# Minibinder substitutions against a Limosilactobacillus head-tail connector protein

The target was a head-tail connector protein from Limosilactobacillus.

Target sequence: MVSVDQIKQALYLDGDEDDSLIKNYITVAEQFVKNAVGGSDKFFEDKTVQPLYDMAVQSLAATYYQYRLALTDTQLFTNNATVNSIIGQLRGVYETYEEDGTDENVNTSIKPSD

Starting binder sequence: SIMDGMSPKEKQLHRRALKLHKFDLRIAIQTFDWYKKDGDSKVAKGVKKFLKREIKLNKRMIKILSQ

Computed backbone of the complex, before any changes:
């Protein structure tokens, strides 16, 4: 689980005046990454997945913080190459994920070649 | 340094980009170390290979941005 202290340590923040703001950025980043990958909460709690998911969340939350005065410019979020690369890797991992019930309403009778 | 000809706004964006690459490098190394302990599952091997590429990229960007 990504903590405010992990973000602060990596950004060299000494005070706690932005703790609530950073906590909100972590929450937004978590939702963004989960929605972009398309997996269930159980997928992101998997011990093999969680460290990579946490990396995506940390990178995205740090991006939000560094550009907080420009958060209305969504191009900054889509142009973070590290976050986009991690989301791509997580999508690949999700495709190989074997847990039943993650897409209960999805018709799986059609298998596209790609 | 490459910052000497920049406006104040450009200098700020440059410093932010450098900090983000340093941040991303640090967490990529930490994440790689987690997967190194997790053994040799097909998923873990793929993630470690991906993370080696991310580490190299961030080191390169830090070198460029620090010139």
């Amino acid at each position: 689980m990504v903590s405010v202290d992990q973000i602060k340590q990596a950004l060299y923040l000494d005070g706690d005046e932005d703790d609530s703001l950073i906590k909100n950025y972590i929450t937004v980043a978590e939702q963004f990454v989960k929605n972009a990958v398309g997996g269930s909460d159980k997928f992101f709690e998997d011990k093999t997945v969680q460290p990579l998911y946490d990396m995506a969340v940390q990178s995205l939350a740090a991006t939000y913080y560094q550009y907080r005065l420009a958060l209305t410019d969504t191009q900054l979020f889509t142009n973070n190459a590290t976050v986009n690369s991690i989301i791509g890797q997580l999508r690949g991992v999700y495709e190989t994920y074997e847990e039943d019930g993650t897409d209960e309403n999805v018709n799986t009778s059609i298998k596209p070649s790609d | 340094s490459i910052m000497d000809g920049m406006s104040p706004k450009e200098k700020q964006l440059h410093r932010r980009a450098l900090k983000l690459h340093k941040f991303d490098l640090r967490i990529a190394i930490q994440t790689f170390d987690w997967y190194k302990k997790d053994g040799d599952s097909k998923v873990a091997k793929g993630v470690k290979k991906f993370l080696k590429r991310e580490i190299k990229l961030n080191k390169r960007m830090i070198k460029i941005l620090s010139q």

Binding was never measured, and all structures and outcomes here are computational predictions.

## The central helical face and its flanks

Round 1 applied D24->Y + F50->Q to the starting binder, the first parent sequence, and was predicted to destabilize the complex severely. D24, on binder helix 1, had hydrogen-bonded to target S59 and T82, while F50, on helix 2, had rested against target L52, S85, I86 and Q89. The variant could not be placed reliably, so its contacts were unknown. Disrupting either the polar anchor or the aromatic packing could have been responsible.

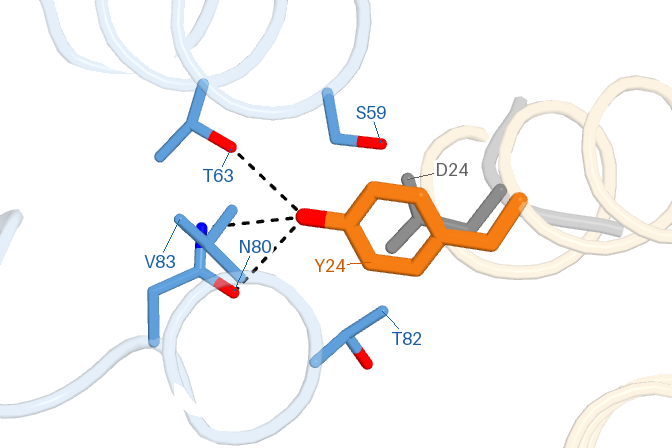
D24->Y near target S59, T63 and T82, with the old side chain in gray, the new one in orange and target residues in blue. The close-ups each come from a single predicted structure, whose polar contacts are dashed; only those that persist from model to model count as bonds in the text.

In round 2, L13->S + F50->R came out behind the parent sequence in the prediction. L13 on binder helix 1 had leaned on target Y67. No dependable binding mode emerged, but serine offers a ring little nonpolar surface, and arginine at binder position 50 may have brought a charge too near target L52 and I86.

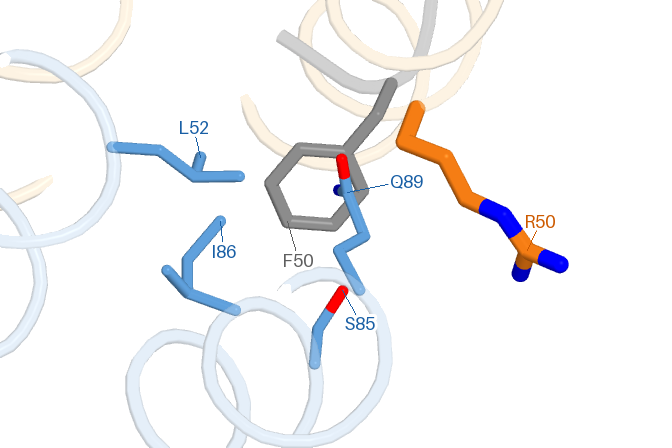
F50->R beside target L52, S85, I86 and Q89.

Round 3, L20->Y + I27->F, underperformed in silico. On binder helix 1, L20 had nestled among target A62, T63, Q66 and Y67, and I27 had met target M55, Q58 and S59. The new arrangement was uncertain, perhaps because one or both rings were too bulky for closely packed helices.

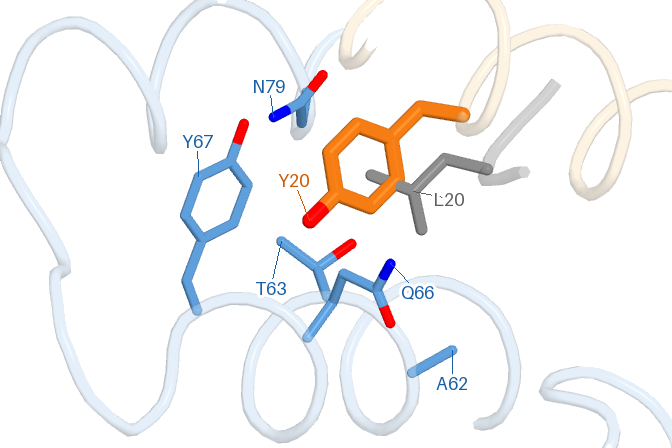
L20->Y among target A62, T63, Q66 and Y67.

With L20->K + F50->L, the round 4 variant was predicted to bind far worse. Its position on the target was unresolved. Lysine at the well-surrounded binder position 20 would probably have to shed water, which is costly for a charge, and leucine may have covered less of the target than phenylalanine had.

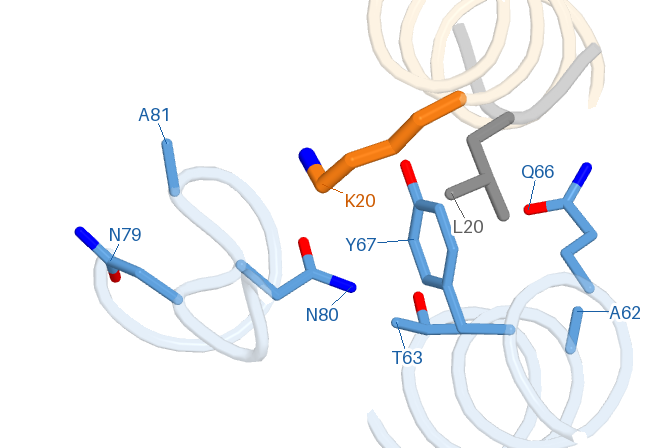
L20->K with target A62, T63, Q66, Y67 and N80.

The round 5 pair, V43->T + F50->N, was predicted to be deleterious. V43 on binder helix 2 had touched target T48 and V93. Both substitutions made this helix more polar, which may have weakened its hydrophobic packing, although the model gave no trustworthy new contacts.

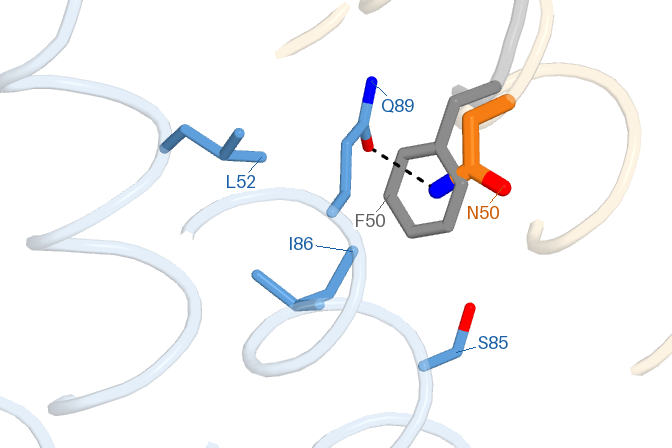
F50->N facing target L52, S85, I86 and Q89.

Round 6 combined F23->Q + V47->H and fell far behind in the prediction. F23 on binder helix 1 had spanned target A10, L11, Q58, S59 and A62, and V47 on helix 2 had abutted target L52. The variant found no convincing fit, plausibly because polar groups now faced largely nonpolar patches.

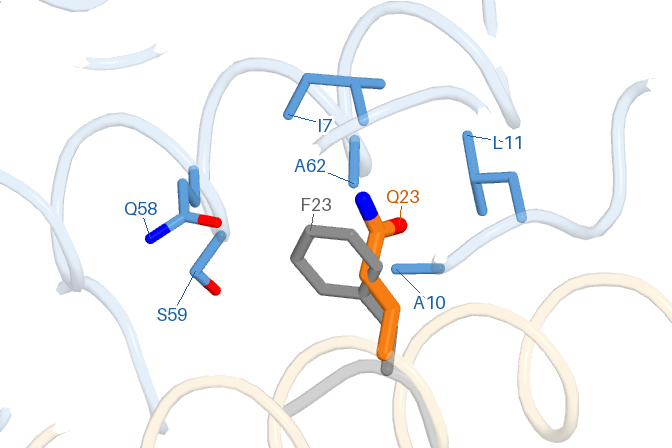
F23->Q, laid onto the parent sequence's pose, near target A10, L11, Q58, S59 and A62.

In round 7, A17->M + D24->E was predicted to destabilize the complex. A17 on binder helix 1 had only grazed target Y67, and neither new side chain could be located with confidence. Glutamate kept the charge of binder D24, but its extra carbon may have misaligned the bonds to target S59 and T82. Crowding by methionine was also possible.

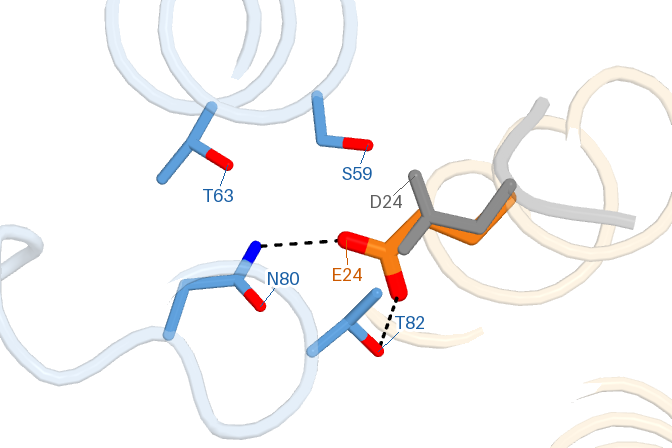
D24->E next to target S59, T63, N80 and T82.

D24->T + V43->Y, in round 8, was predicted to bind worse. The modelled complex was too uncertain to show why. Threonine lacks the carboxylate that had engaged target S59 and T82, and a rigid tyrosine ring may have fitted poorly beside target T48 and V93.

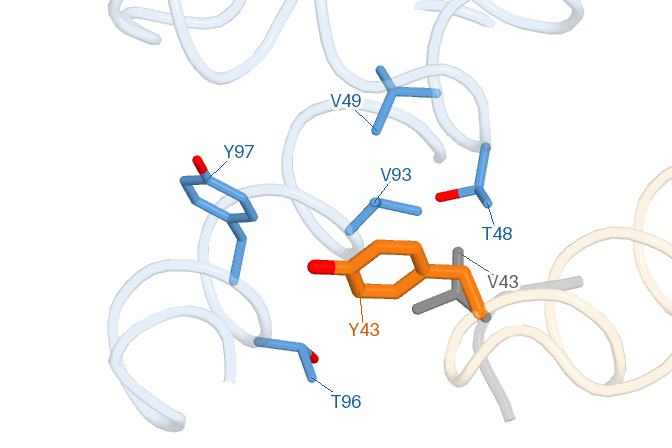
V43->Y near target T48, V49, V93 and Y97.

Round 9 brought I27->M + L51->F, which underperformed by a wide margin in silico. Binder I27 and L51, one on each helix, had converged on target M55, and the variant had no reliable placement. Both substitutions stayed hydrophobic, which suggested a problem of shape or size.

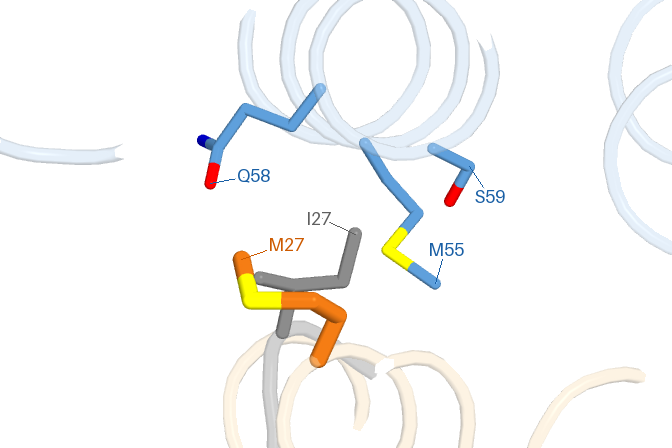
I27->M alongside target M55, Q58 and S59.

## The rim near target T48 and the middle of binder helix 1

In round 10, D38->S + V43->R was predicted to be roughly neutral, and the parent sequence was retained. D38, at the end of binder helix 1, had merely brushed target T48, and serine made no lasting contact. Binder R43 still touched target V93, and formed a salt bridge with target D46 and a hydrogen bond to T48. This rim seemed to tolerate a flexible, charged side chain, though the added bonds brought the pair no net gain.

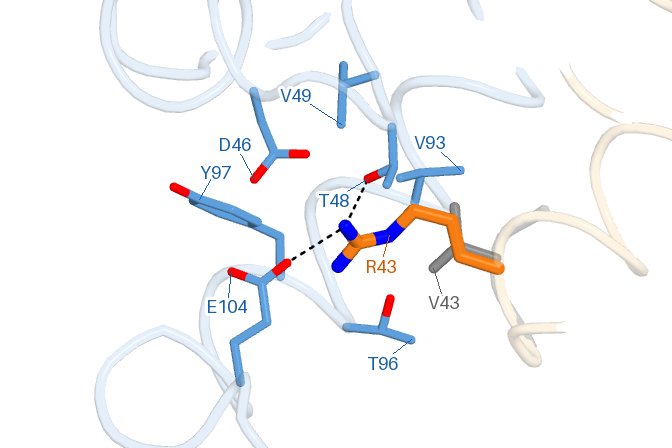
V43->R with target D46, T48 and V93.

Round 11, D24->Q + I27->V, came out behind in the prediction. No clear binding geometry was obtained. Glutamine is longer than aspartate and uncharged, so it may have bonded less well to target S59 and T82, while valine may have left a gap beside target M55.

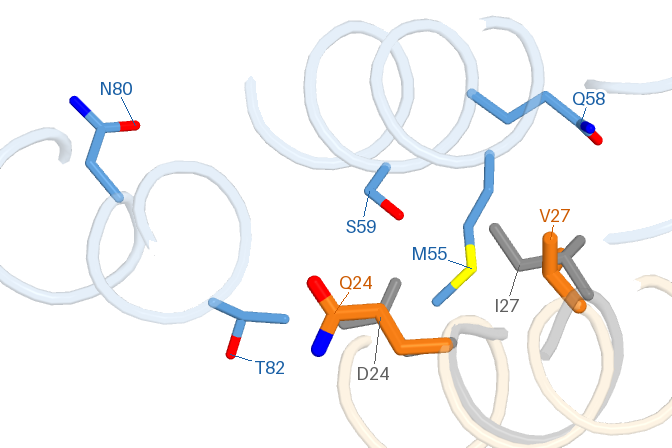
D24->Q + I27->V near target M55, Q58, S59 and T82.

## Along binder helix 1 and into the loop

In round 12, R16->I + F23->V was predicted to bind far better and became the parent sequence. Binder I16 kept arginine's packing against target Q66 and Y67 but lost its hydrogen bond to the Q66 backbone. Binder V23 touched only target A10, giving up L11, Q58, S59 and A62. Elsewhere, binder K19 gained packing and a backbone hydrogen bond with target L11, while binder I27 lost touch with target S59.

The contacts alone did not explain so large a gain. A smaller, still nonpolar residue at binder position 23 may have let the helix settle more comfortably, but neither substitution was tested alone.

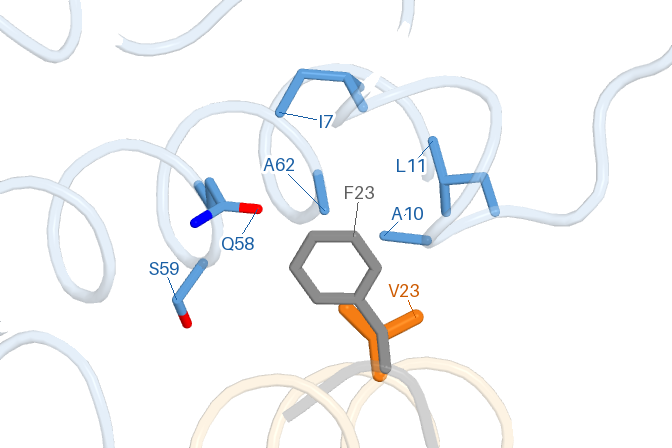
F23->V among target A10, L11, Q58, S59 and A62.

Round 13 added T31->F + S41->T to the new parent sequence and was predicted to be strongly deleterious. T31 on binder helix 1 had sat against target P51 and M55, whereas S41 in the binder loop had hardly reached target T48. The variant's placement was unreliable. A clash from phenylalanine seemed the likelier cause, though a disturbed loop could not be excluded.

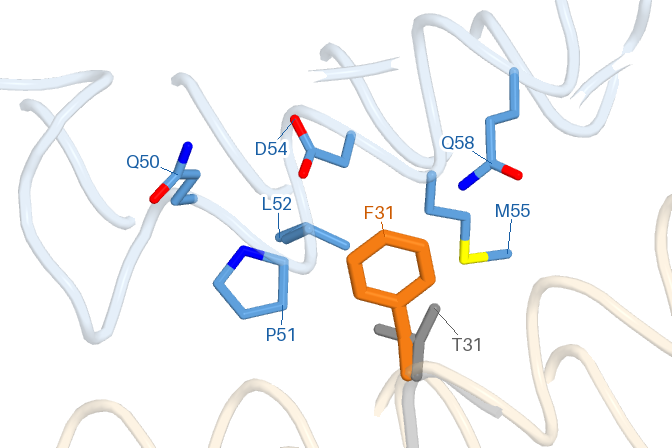
T31->F, overlaid on the parent sequence's pose, beside target P51, L52, D54 and M55.

I27->L + G39->D outperformed the parent sequence in silico in round 14, and both substitutions were carried forward. Binder L27 held on to target M55 and Q58 and restored the contact with S59, perhaps because leucine branches farther from the backbone than isoleucine. Binder loop position 39 showed no persistent target contact before or after in this round, although aspartate could still have contributed.

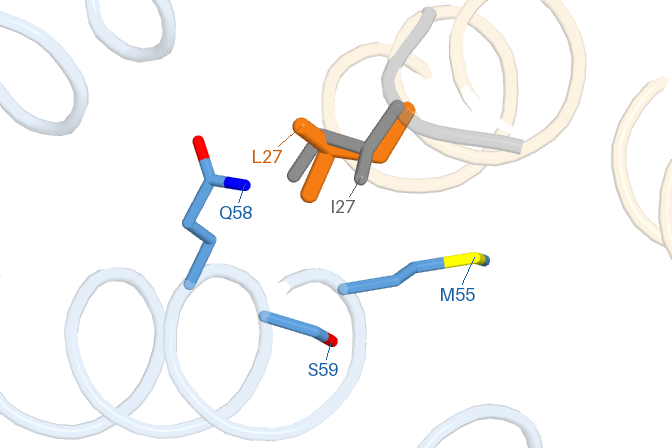
I27->L against target M55, Q58 and S59.

## The patch around target L52 and M55

Round 15, D38->N + V47->I, was predicted to stabilize the complex and supplied the next parent sequence. Binder I47 lay against target L52, as valine had, and neither residue at binder position 38 engaged the target consistently. Packing was lost between binder K9 and target L71, and between binder Y35 and target L52. The contacts left the gain unexplained, though isoleucine's extra carbon may have filled the space beside target L52 more fully.

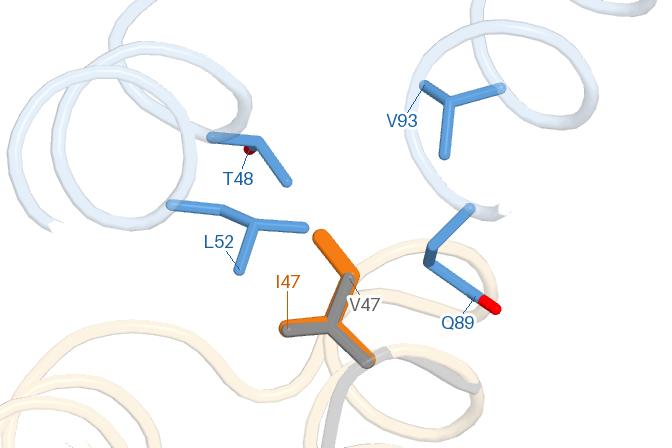
V47->I near target T48, L52, Q89 and V93.

In round 16, L27->E + A28->M came out far behind in the prediction and was not kept. Binder L27 and A28 had both bordered target M55, and the variant had no well-defined bound position. A carboxylate against methionine, a long side chain in alanine's space, or both could have disrupted the fit.

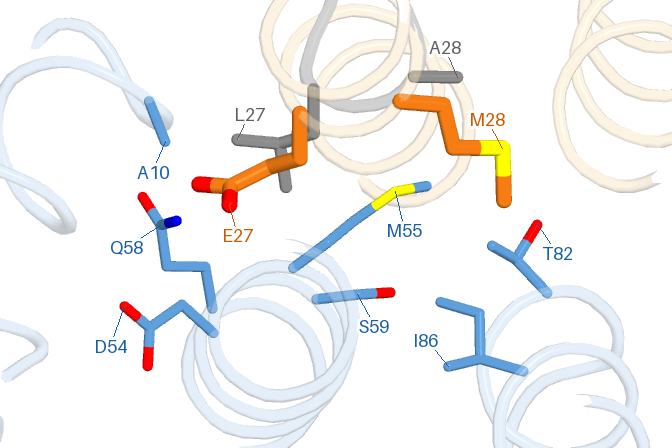
L27->E + A28->M, superposed on the parent sequence's pose, with target M55, Q58, S59, T82 and I86.

## The whole interface

The best design was that of round 15, carrying R16->I + F23->V + I27->L + D38->N + G39->D + V47->I. It was predicted to bind far better than the start, with a confidently modelled interface.

Final binder sequence: SIMDGMSPKEKQLHRIALKLHKVDLRLAIQTFDWYKKNDDSKVAKGIKKFLKREIKLNKRMIKILSQ

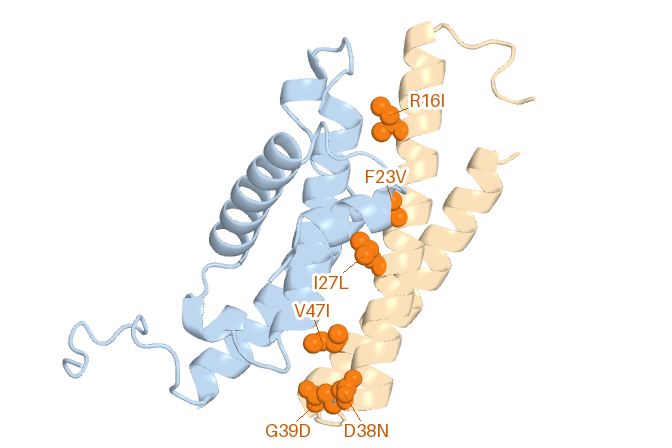
The final complex, with the target in pale blue, the binder in pale orange and side chains that differ from the start as orange spheres.

In this model, binder helix 1 carried most of the interface. Its L13, I16 and L20 gathered around target Y67, its L27, A28 and T31 around target M55, and its W34 and Y35 around target P51. From helix 2, I47 and F50 covered target L52, and L51 met target M55. Hydrogen bonds linked binder K19, R26 and Y35 to the target backbone, binder D24 to target S59 and T82, and binder N58 to target T82. Binder D39 now bonded to target T48 as well.

Because substitutions came in pairs, preferences at single positions remained inferences. On the binder, the predictions favored aliphatic side chains of moderate size: isoleucine at 16 and 47, leucine at 20 and 27, and valine at 23. They also favored keeping aspartate at 24, phenylalanine at 50 and small residues at 28 and 31, while tolerating arginine at 43. They disfavored charges at 20 or 27, polar replacements at 23, 47 or 50, and new aromatic rings at 20, 24, 27, 31, 43 or 51.